# Changes to an antibody Fv against a Rhodobacterales acylphosphatase

The target is an acylphosphatase from Rhodobacterales, possibly a single domain of the protein.

Target sequence: MTRAADPDPFRPAGAVPLLITGSLADDGFLDWIRHRAGVLDLQAEIRRLSPTAIRVTVAGPDPLIWAMEAACSLGPAGVLVEDIAREPRQ

The site spans two helical stretches, G28 to L40 and W66 to L74, the loop from G75 to V79, and the strand from L80 to R86.

Starting Fv: VH: EVQLVESGGGLVQPGGSLRLSCAASGFTFNNDYEHWVRQAPGKGLEWVASIILGKGKISYADSVKGRFTISADTSKNTAYLQMNSLRAEDTAVYYCARTPREQPSSKKPVPEPLELYWGQGTLVTVSS VL: DIQMTQSPSSLSASVGDRVTITCRASQSTSPMIAWYQQKPGKAPKLLIYSGAFLASGVPSRFSGSRSGTDFTLTISSLQPEDFATYYCQQYNGRSMTFGQGTKVEIK

Folding the sequences together gives this model.
Amino acid sequence: MTRAADPDPFRPAGAVPLLITGSLADDGFLDWIRHRAGVLDLQAEIRRLSPTAIRVTVAGPDPLIWAMEAACSLGPAGVLVEDIAREPRQ
Amino acid sequence: EVQLVESGGGLVQPGGSLRLSCAASGFTFNNDYEHWVRQAPGKGLEWVASIILGKGKISYADSVKGRFTISADTSKNTAYLQMNSLRAEDTAVYYCARTPREQPSSKKPVPEPLELYWGQGTLVTVSS
Amino acid sequence: DIQMTQSPSSLSASVGDRVTITCRASQSTSPMIAWYQQKPGKAPKLLIYSGAFLASGVPSRFSGSRSGTDFTLTISSLQPEDFATYYCQQYNGRSMTFGQGTKVEIK
Repeated sequence: MTRAADPDPFRPAGAVPLLITGSLADDGFLDWIRHRAGVLDLQAEIRRLSPTAIRVTVAGPDPLIWAMEAACSLGPAGVLVEDIAREPRQ
Repeated sequence: EVQLVESGGGLVQPGGSLRLSCAASGFTFNNDYEHWVRQAPGKGLEWVASIILGKGKISYADSVKGRFTISADTSKNTAYLQMNSLRAEDTAVYYCARTPREQPSSKKPVPEPLELYWGQGTLVTVSS
Repeated sequence: DIQMTQSPSSLSASVGDRVTITCRASQSTSPMIAWYQQKPGKAPKLLIYSGAFLASGVPSRFSGSRSGTDFTLTISSLQPEDFATYYCQQYNGRSMTFGQGTKVEIK
């Protein structure tokens, strides 16, 4: 087994939940987030909580998780990201 | 073709004011970041300010907070930098630049994060 | 703002040399780092983004790395087209700053 091409269940060890808030209702934003995580070779589980909040749980090396946070803070056209926070793990 | 054209530079005394403009053409804008970056003669690049066009989120470098104001008029496809209380160390070529934001669900290649598309610059000289 | 202290301010090197340029962040946070190349009279060109990723079309002789608050651009075998000035740039979601630049000159 080489890379994590077969991700563990939706709660892999070391996964970091990110809460993204802002004006996030754009229909394509979830696919955009998934694409960005793929570029960074991160495993990501994405859950829209509301038009203003999305939770992205990412697993991978911490420097790549920081890169994911930076990319999301720029965001695509159609959304305005106002904040990204790491949530406590449960 | 995408073009950014700065204007409004010139000679001004310390303590004076100047307003720079950045006119864009070939852009279908909204939601791009517009930046001002300056370069003192023979020196490196220094970020000054940023605004998200259409949304109004604004950030400033510490060296200019309280003295400079970034703004935009989307109906004119133009961004502005109002510079007040100018100092000799503000002498530089001022560039406007854009960071295009990715289109959602686009199949076309997207710009790299942090990539800047630049204008030609306008010179500001602050001297007694 | 995070200050980025770039070193050296200039260096002389020959084609084929290994060149290393360092930026130090003023804070221990892990800012997002990009590296740019600028030739006289030209706009800067993105080389490395998000710390270590090559921008499209950038040769693999360019690489980025990190140790603590030190960030390094390495050119493994300098080519004639690499004589230019290099800048690091950080972004932390709130602000953007550039390093002071490193001029790479032919020896």

Binder residues are always labelled heavy or light and numbered sequentially along each chain; unlabelled residues belong to the target. All structures and outcomes here are a model's predictions, plausible but untested by experiment.

At the start, heavy R101 hydrogen-bonds to the target backbone around the loop, while heavy E102 bonds to W32 and forms a salt bridge with R36. Heavy Y33 and light Y91 rest against target L74, and light M32 against W66 and A70.

## Light Y to F at position 49 and F to Y at 53

Computed binding is essentially unchanged, so the starting design remains the incumbent. Light Y49 has no consistent contact, and light F53 lies against target L64. The mutant cannot be placed reliably, leaving its contacts unknown.

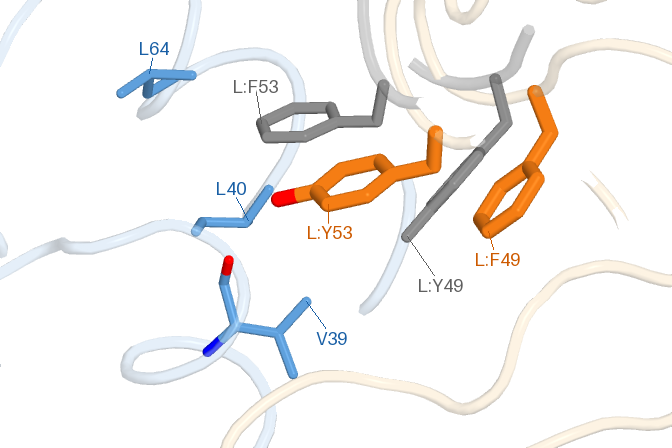
Light Y to F at 49 and F to Y at 53, overlaid on the earlier pose, with old side chains gray, new ones orange, and target V39, L40 and L64 blue. These views use one predicted model apiece and draw its polar contacts as dashes; a bond that most other predictions lack is treated as absent in the text.

## Heavy S to Q at position 105; light G to I at 93

The calculation has no clear preference, and neither change is kept. In CDR-L3, light I93 reaches target L80, V81 and E82, where glycine only grazes S73. Heavy Q105 brushes H35. The added contacts bring no evident benefit.

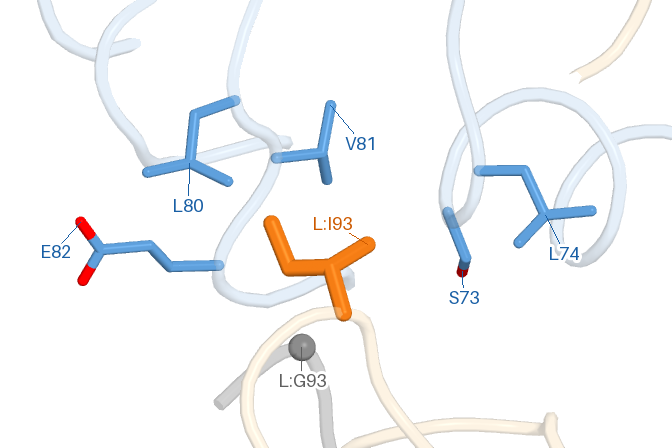
Light G to I at 93, beside target L80, V81 and E82.

## Heavy E to G at position 102; light M to V at 32

The prediction is about level, and the incumbent stays. Glycine removes the heavy-chain carboxylate that engages target W32 and R36, while valine shortens the side chain facing W66 and A70. Without a trustworthy pose for the mutant, contacts cannot explain the tie.

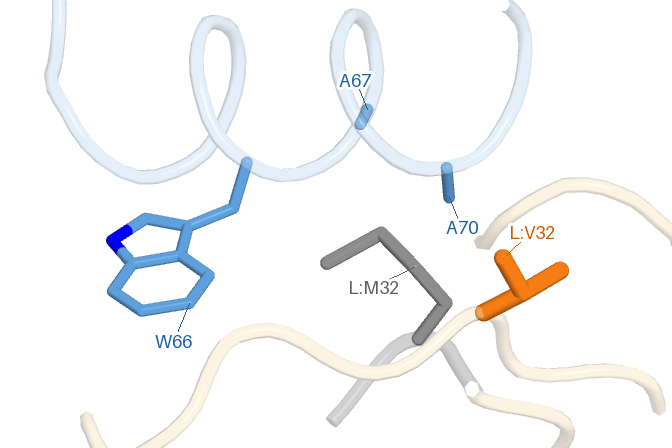
Light M to V at 32, overlaid on the earlier pose near target W66, A67 and A70.

## Heavy R to P at position 101, P to D at 104 and P to V at 113; light S to G at 30

The modelled interaction holds steady, and these changes are dropped. Heavy positions 101 and 104 let go of the target loop, but the pose shifts: heavy K55 now bonds to the backbone of L74, P76 and V79, and heavy V113 meets L74. One hydrogen-bond donor may be standing in for another.

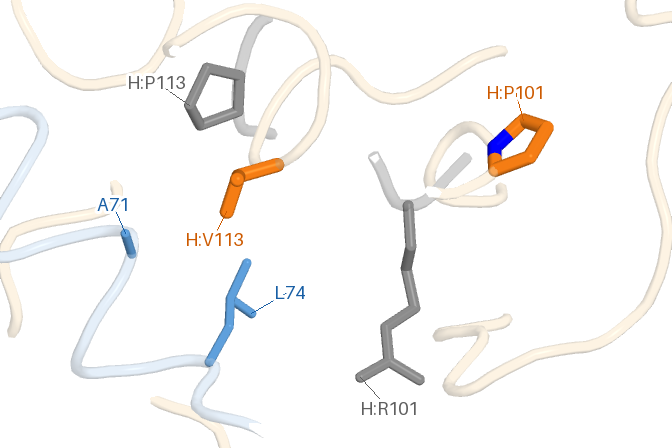
Heavy R to P at 101 and P to V at 113, with target A71 and L74.

## Heavy K to F at position 55 and P to D at 109; light M to N at 32

This is a large predicted gain, and the mutant becomes the incumbent. In CDR-H2, heavy F55 covers target G78, V79 and L80, a largely nonpolar patch that lysine leaves unused. Light N32 keeps the A70 contact but gives up W66, and heavy D109 skims V39 while its neighbours engage H35. Burying the ring plausibly helps, though no change is tested alone.

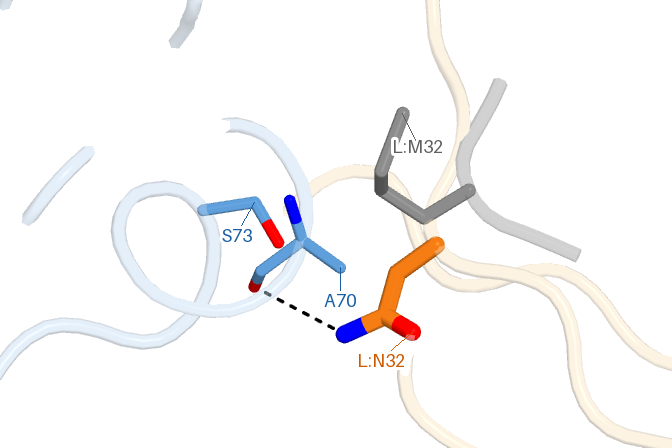
Light M to N at 32, next to target A70 and S73.

## Heavy V to T at position 110; light G to R at 93

Computed binding goes up sharply, and both changes are carried forward. Light R93 lies along target L80 and forms a salt bridge with E82, where glycine only brushes V81. Heavy T110 keeps valine's backbone bond to R36, and heavy P111 adds another. Charge pairing and a better-seated CDR-H3 may both contribute, despite a few contacts lost elsewhere.

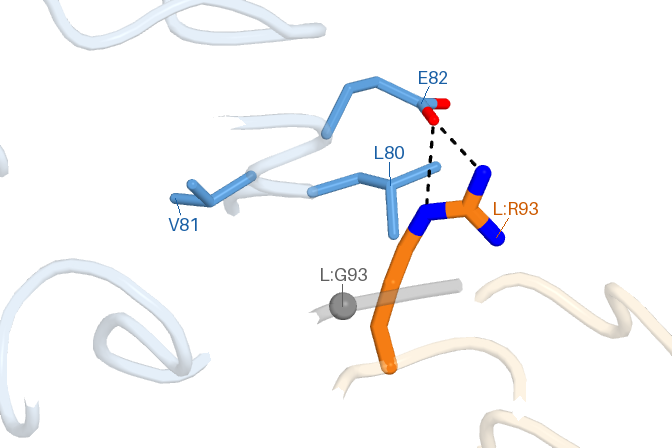
Light G to R at 93, with target L80, V81 and E82.

## Heavy Q to D at position 103; light A to T at 52

The pair is disfavored by the calculation and set aside. Heavy D103 loses glutamine's faint contact with target A77, while light T52 meets W66 just as alanine does. These small differences do not explain the loss.

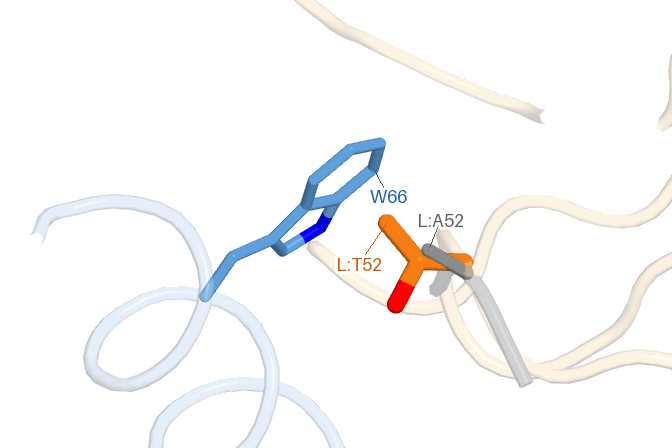
Light A to T at 52, beside target W66.

## Heavy N to S at position 31, F to L at 55 and D to S at 109; light P to L at 31

The modelled interaction gets much weaker, so the incumbent stands. In CDR-L1, light P31 nestles among target E69, A70, S73 and I84; leucine retains only the backbone bond to W66. Light N32 also loses the hydrogen bonds it makes to A70 and S73 in the incumbent, and heavy L55 hardly reaches V79 and L80. Proline may both fill its niche and position its neighbour.

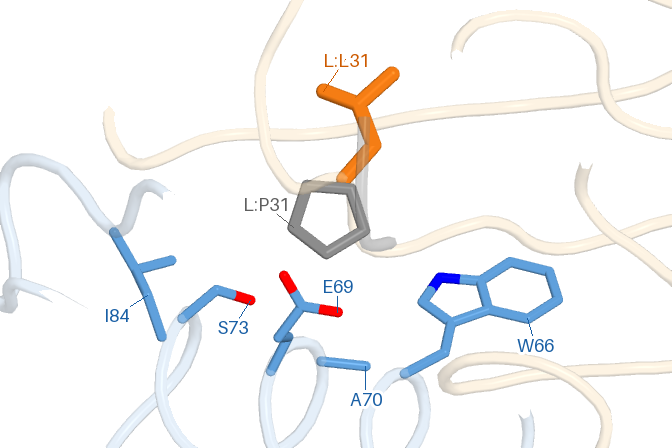
Light P to L at 31, among target W66, E69, A70, S73 and I84.

## Heavy T to N at position 99; light P to G at 31 and F to L at 53

A large predicted loss rules this mutant out. Light G31 gives up proline's packing, as leucine does, which suggests that the ring's shape matters. Heavy N99 loses threonine's contact with target L74, and CDR-H3 loses backbone bonds to H35 and R36, so the cost may be shared. Light L53 still meets A67.

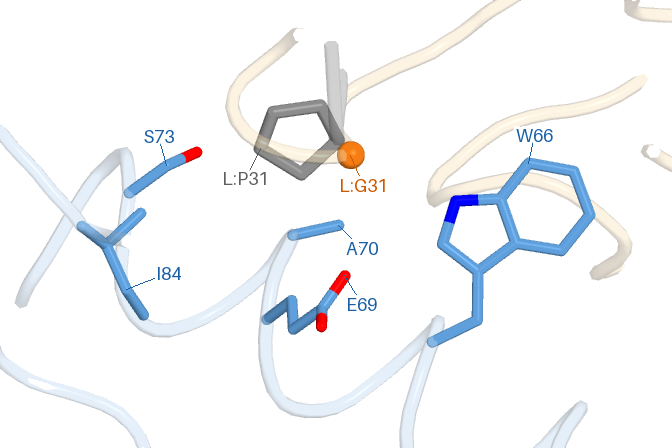
Light P to G at 31, among target W66, E69, A70, S73 and I84.

## Heavy K to R at position 57; light P to L at 31, N to R at 32 and R to G at 94

These changes are predicted to destabilize the complex greatly and are discarded. Heavy R57 gains a salt bridge to target E82 as light position 94 loses one. Light L31 disengages, and light R32 touches S73 without asparagine's hydrogen bonds. The pose shifts, perhaps because larger side chains fit poorly against the helix.

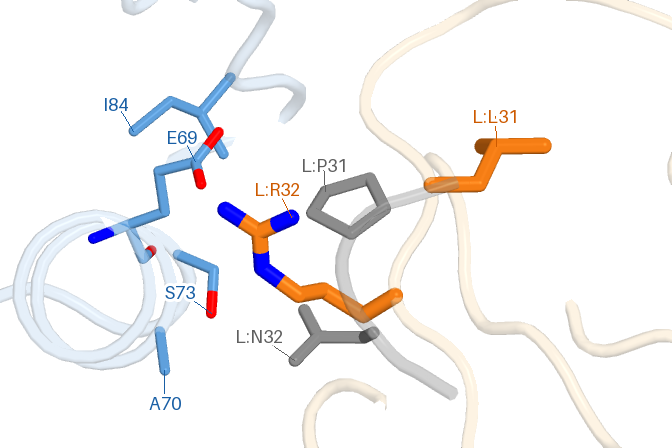
Light N to R at 32 and P to L at 31, near target E69, A70, S73 and I84.

## Heavy D to M at position 109; light N to H at 32, I to Y at 33 and Y to H at 91

Computed binding goes down steeply, and nothing is kept. Light H32 preserves the bonds to target A70 and S73, and heavy M109 gains packing against V39 and L40. However, light positions 33 and 91 lose W66 and L74 respectively, and in the shifted pose heavy E102 releases W32 and A77. Those losses apparently outweigh the additions.

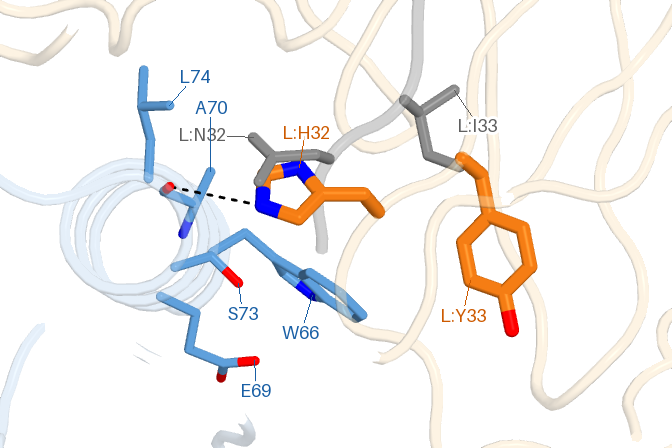
Light N to H at 32 and I to Y at 33, with target W66, A70, S73 and L74.

## Heavy F to G at position 55 and K to R at 107; light S to N at 50 and R to Y at 93

There is no appreciable predicted change, and the incumbent remains. Heavy G55 leaves the target's G78 to L80 patch, and light Y93 keeps arginine's packing without its salt bridge. New contacts from heavy R107 to W32 and, faintly, light N50 to L74 may compensate. Neither the heavy-chain ring nor that salt bridge appears indispensable.

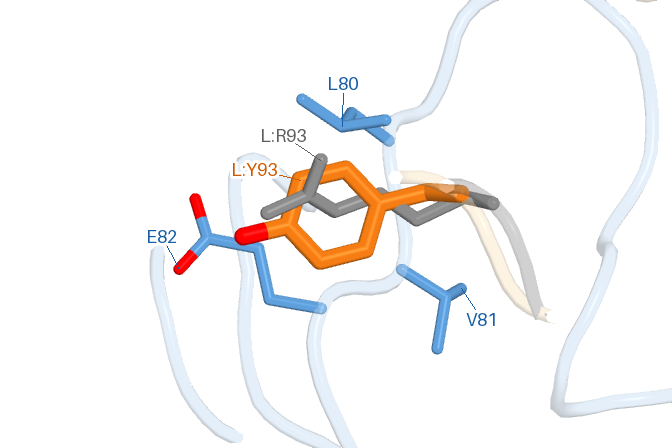
Light R to Y at 93, beside target L80, V81 and E82.

## Heavy T to F at position 110; light Y to L at 91

The result is a predicted loss, and both changes are dropped. Each position keeps its contact, heavy F110 with target R36 and light L91 with L74. The cost may be indirect: despite gains elsewhere, heavy P111 loses R36 and V39, and heavy Y33 loses its bond to the L74 backbone.

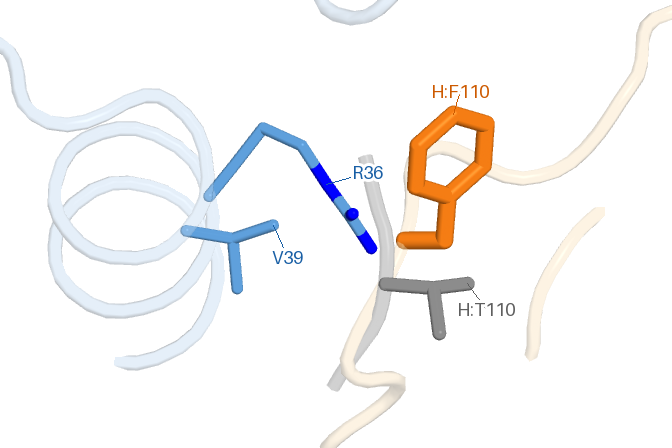
Heavy T to F at 110, near target R36 and V39.

## Heavy Y to H at position 33 and D to N at 109; light S to V at 50 and G to N at 51

The calculation strongly disfavors this mutant, leaving the incumbent in place. Heavy H33 still touches target L74 but lacks tyrosine's bond to its backbone, probably for want of reach. Heavy N109 gains bonds to V39 and L40, and both light changes add packing against W66. The pose moves, however, taking heavy R101 off P76 and heavy N31 off A77.

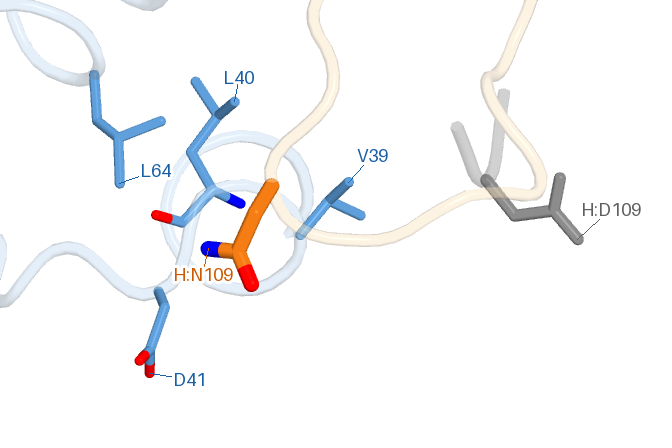
Heavy D to N at 109, with target V39, L40, D41 and L64.

## Heavy F to Y at position 55 and K to R at 57; light N to P at 32 and R to P at 93

The modelled interaction gets weaker, and the set is not retained. Heavy Y55 adds bonds to the target backbone at G78 and V79, and heavy R57 pairs with E82. The light prolines cannot supply asparagine's hydrogen bonds or arginine's charge, and light P31 loses W66, E69 and A70. The light chain probably gives up more than the heavy chain gains.

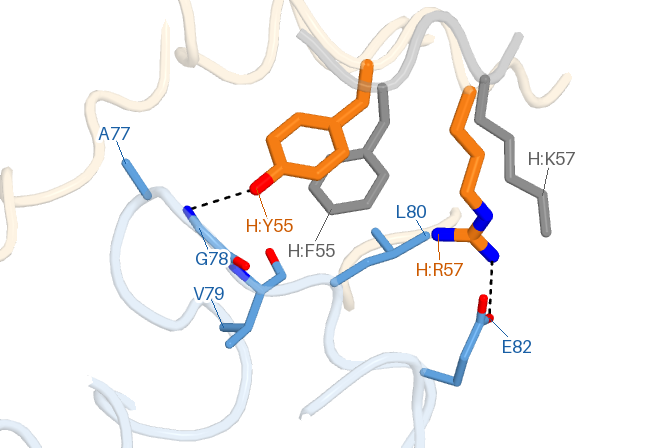
Heavy F to Y at 55 and K to R at 57, near target G78, V79, L80 and E82.

## Heavy P to E at position 111 and E to Y at 112

Computed binding falls far below that of the incumbent, which stays. Heavy P111 bonds through its backbone to target R36 and rests against V39; glutamate does neither. Heavy position 112 only grazes R36 either way. Heavy K108 also loses its bond to H35, suggesting that proline helps shape this stretch of CDR-H3.

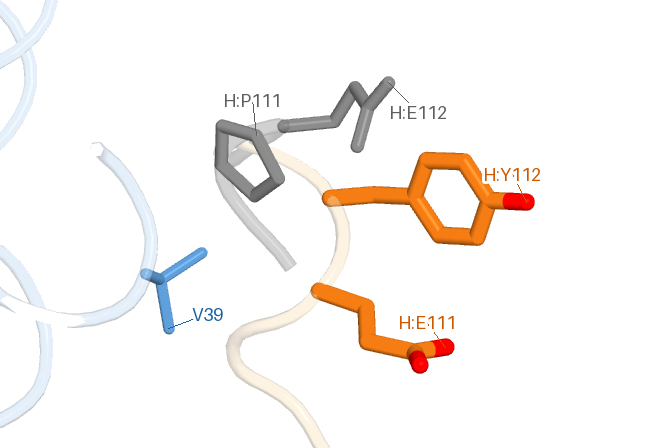
Heavy P to E at 111 and E to Y at 112, with target V39.

## Heavy Y to I at position 33; light G to K at 51

This pair brings a large predicted loss and is rejected. Isoleucine lacks the hydroxyl available to heavy Y33 for bonding to target L74, and lysine adds bulk where light G51 skims W66 and A70. Either could hurt, but the mutant's pose is too uncertain to tell.

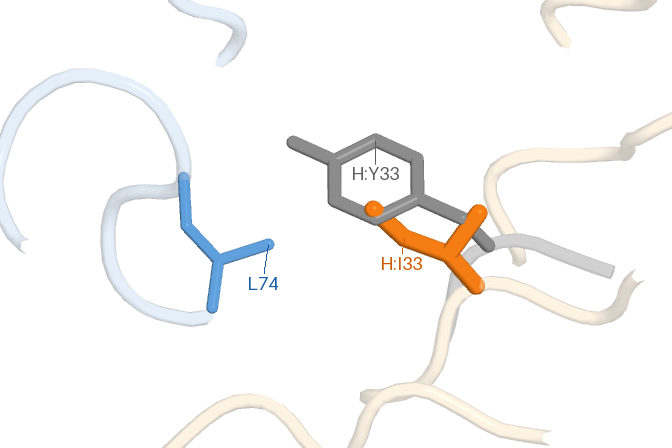
Heavy Y to I at 33, beside target L74.

## Heavy N to Y at position 31, I to V at 52 and K to P at 107; light T to N at 29

Together these changes are predicted to stabilize the complex, and all are adopted. Light N29 bonds to target D83 and lies against A85, where threonine has no lasting contact. Heavy V52 sits more firmly on L80, heavy Y31 keeps A77, and heavy P107 keeps H35 while leaving D31. Wider coverage of the strand may explain the gain, although the individual effects are not separated.

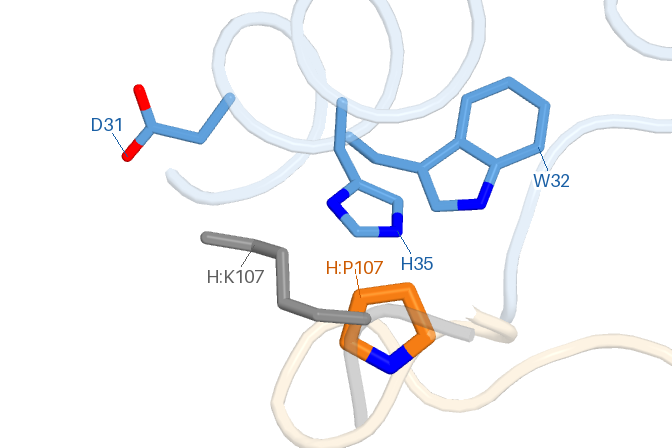
Heavy K to P at 107, near target D31, W32 and H35.

## The resulting design and what the target wants

This last mutant is the best overall, with computed binding far above the start and a confidently predicted interface.

Final Fv: VH: EVQLVESGGGLVQPGGSLRLSCAASGFTFNYDYEHWVRQAPGKGLEWVASIVLGFGKISYADSVKGRFTISADTSKNTAYLQMNSLRAEDTAVYYCARTPREQPSSPKDTPEPLELYWGQGTLVTVSS VL: DIQMTQSPSSLSASVGDRVTITCRASQSNSPNIAWYQQKPGKAPKLLIYSGAFLASGVPSRFSGSRSGTDFTLTISSLQPEDFATYYCQQYNRRSMTFGQGTKVEIK

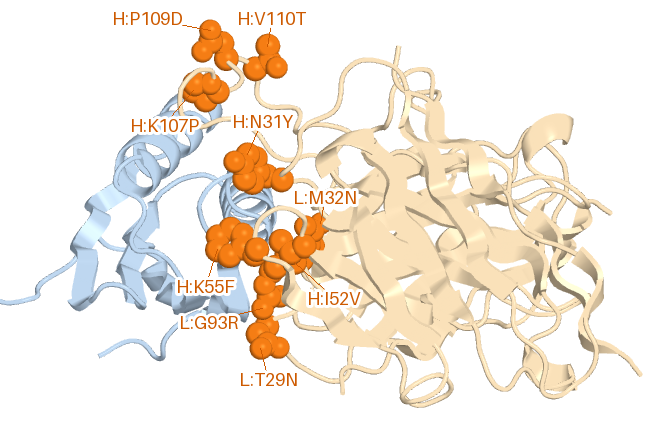
The final complex, with the target pale blue, the binder pale orange and side chains that differ from the start as orange spheres.

The predictions favor a close fit to the target's W66 to L74 helix: a compact proline at light 31, a small hydrogen-bonding amide at light 32, and nonpolar light I33 and A52 against W66. Around L74 they favor tyrosines at heavy 33 and light 91, the former also bonding to the backbone.

On the target's other helix, the favored design pairs acidic heavy E102 with W32 and R36, and lays the CDR-H3 backbone along H35 and R36, with heavy P111 against V39. The loop takes hydrogen bonds from heavy R101. The strand suits nonpolar heavy V52 and F55 at L80, polar light N29 at D83, and arginines at light 93 and 94 opposite E82. Mutants lacking heavy R101, E102 or F55, or light R93, can nevertheless tie with their incumbents.

The predictions argue against replacing light P31, heavy Y33 or heavy P111, and against adding contacts at the expense of the existing hold on the helices and loop. Since every mutant combines changes, these preferences for single positions remain inferences.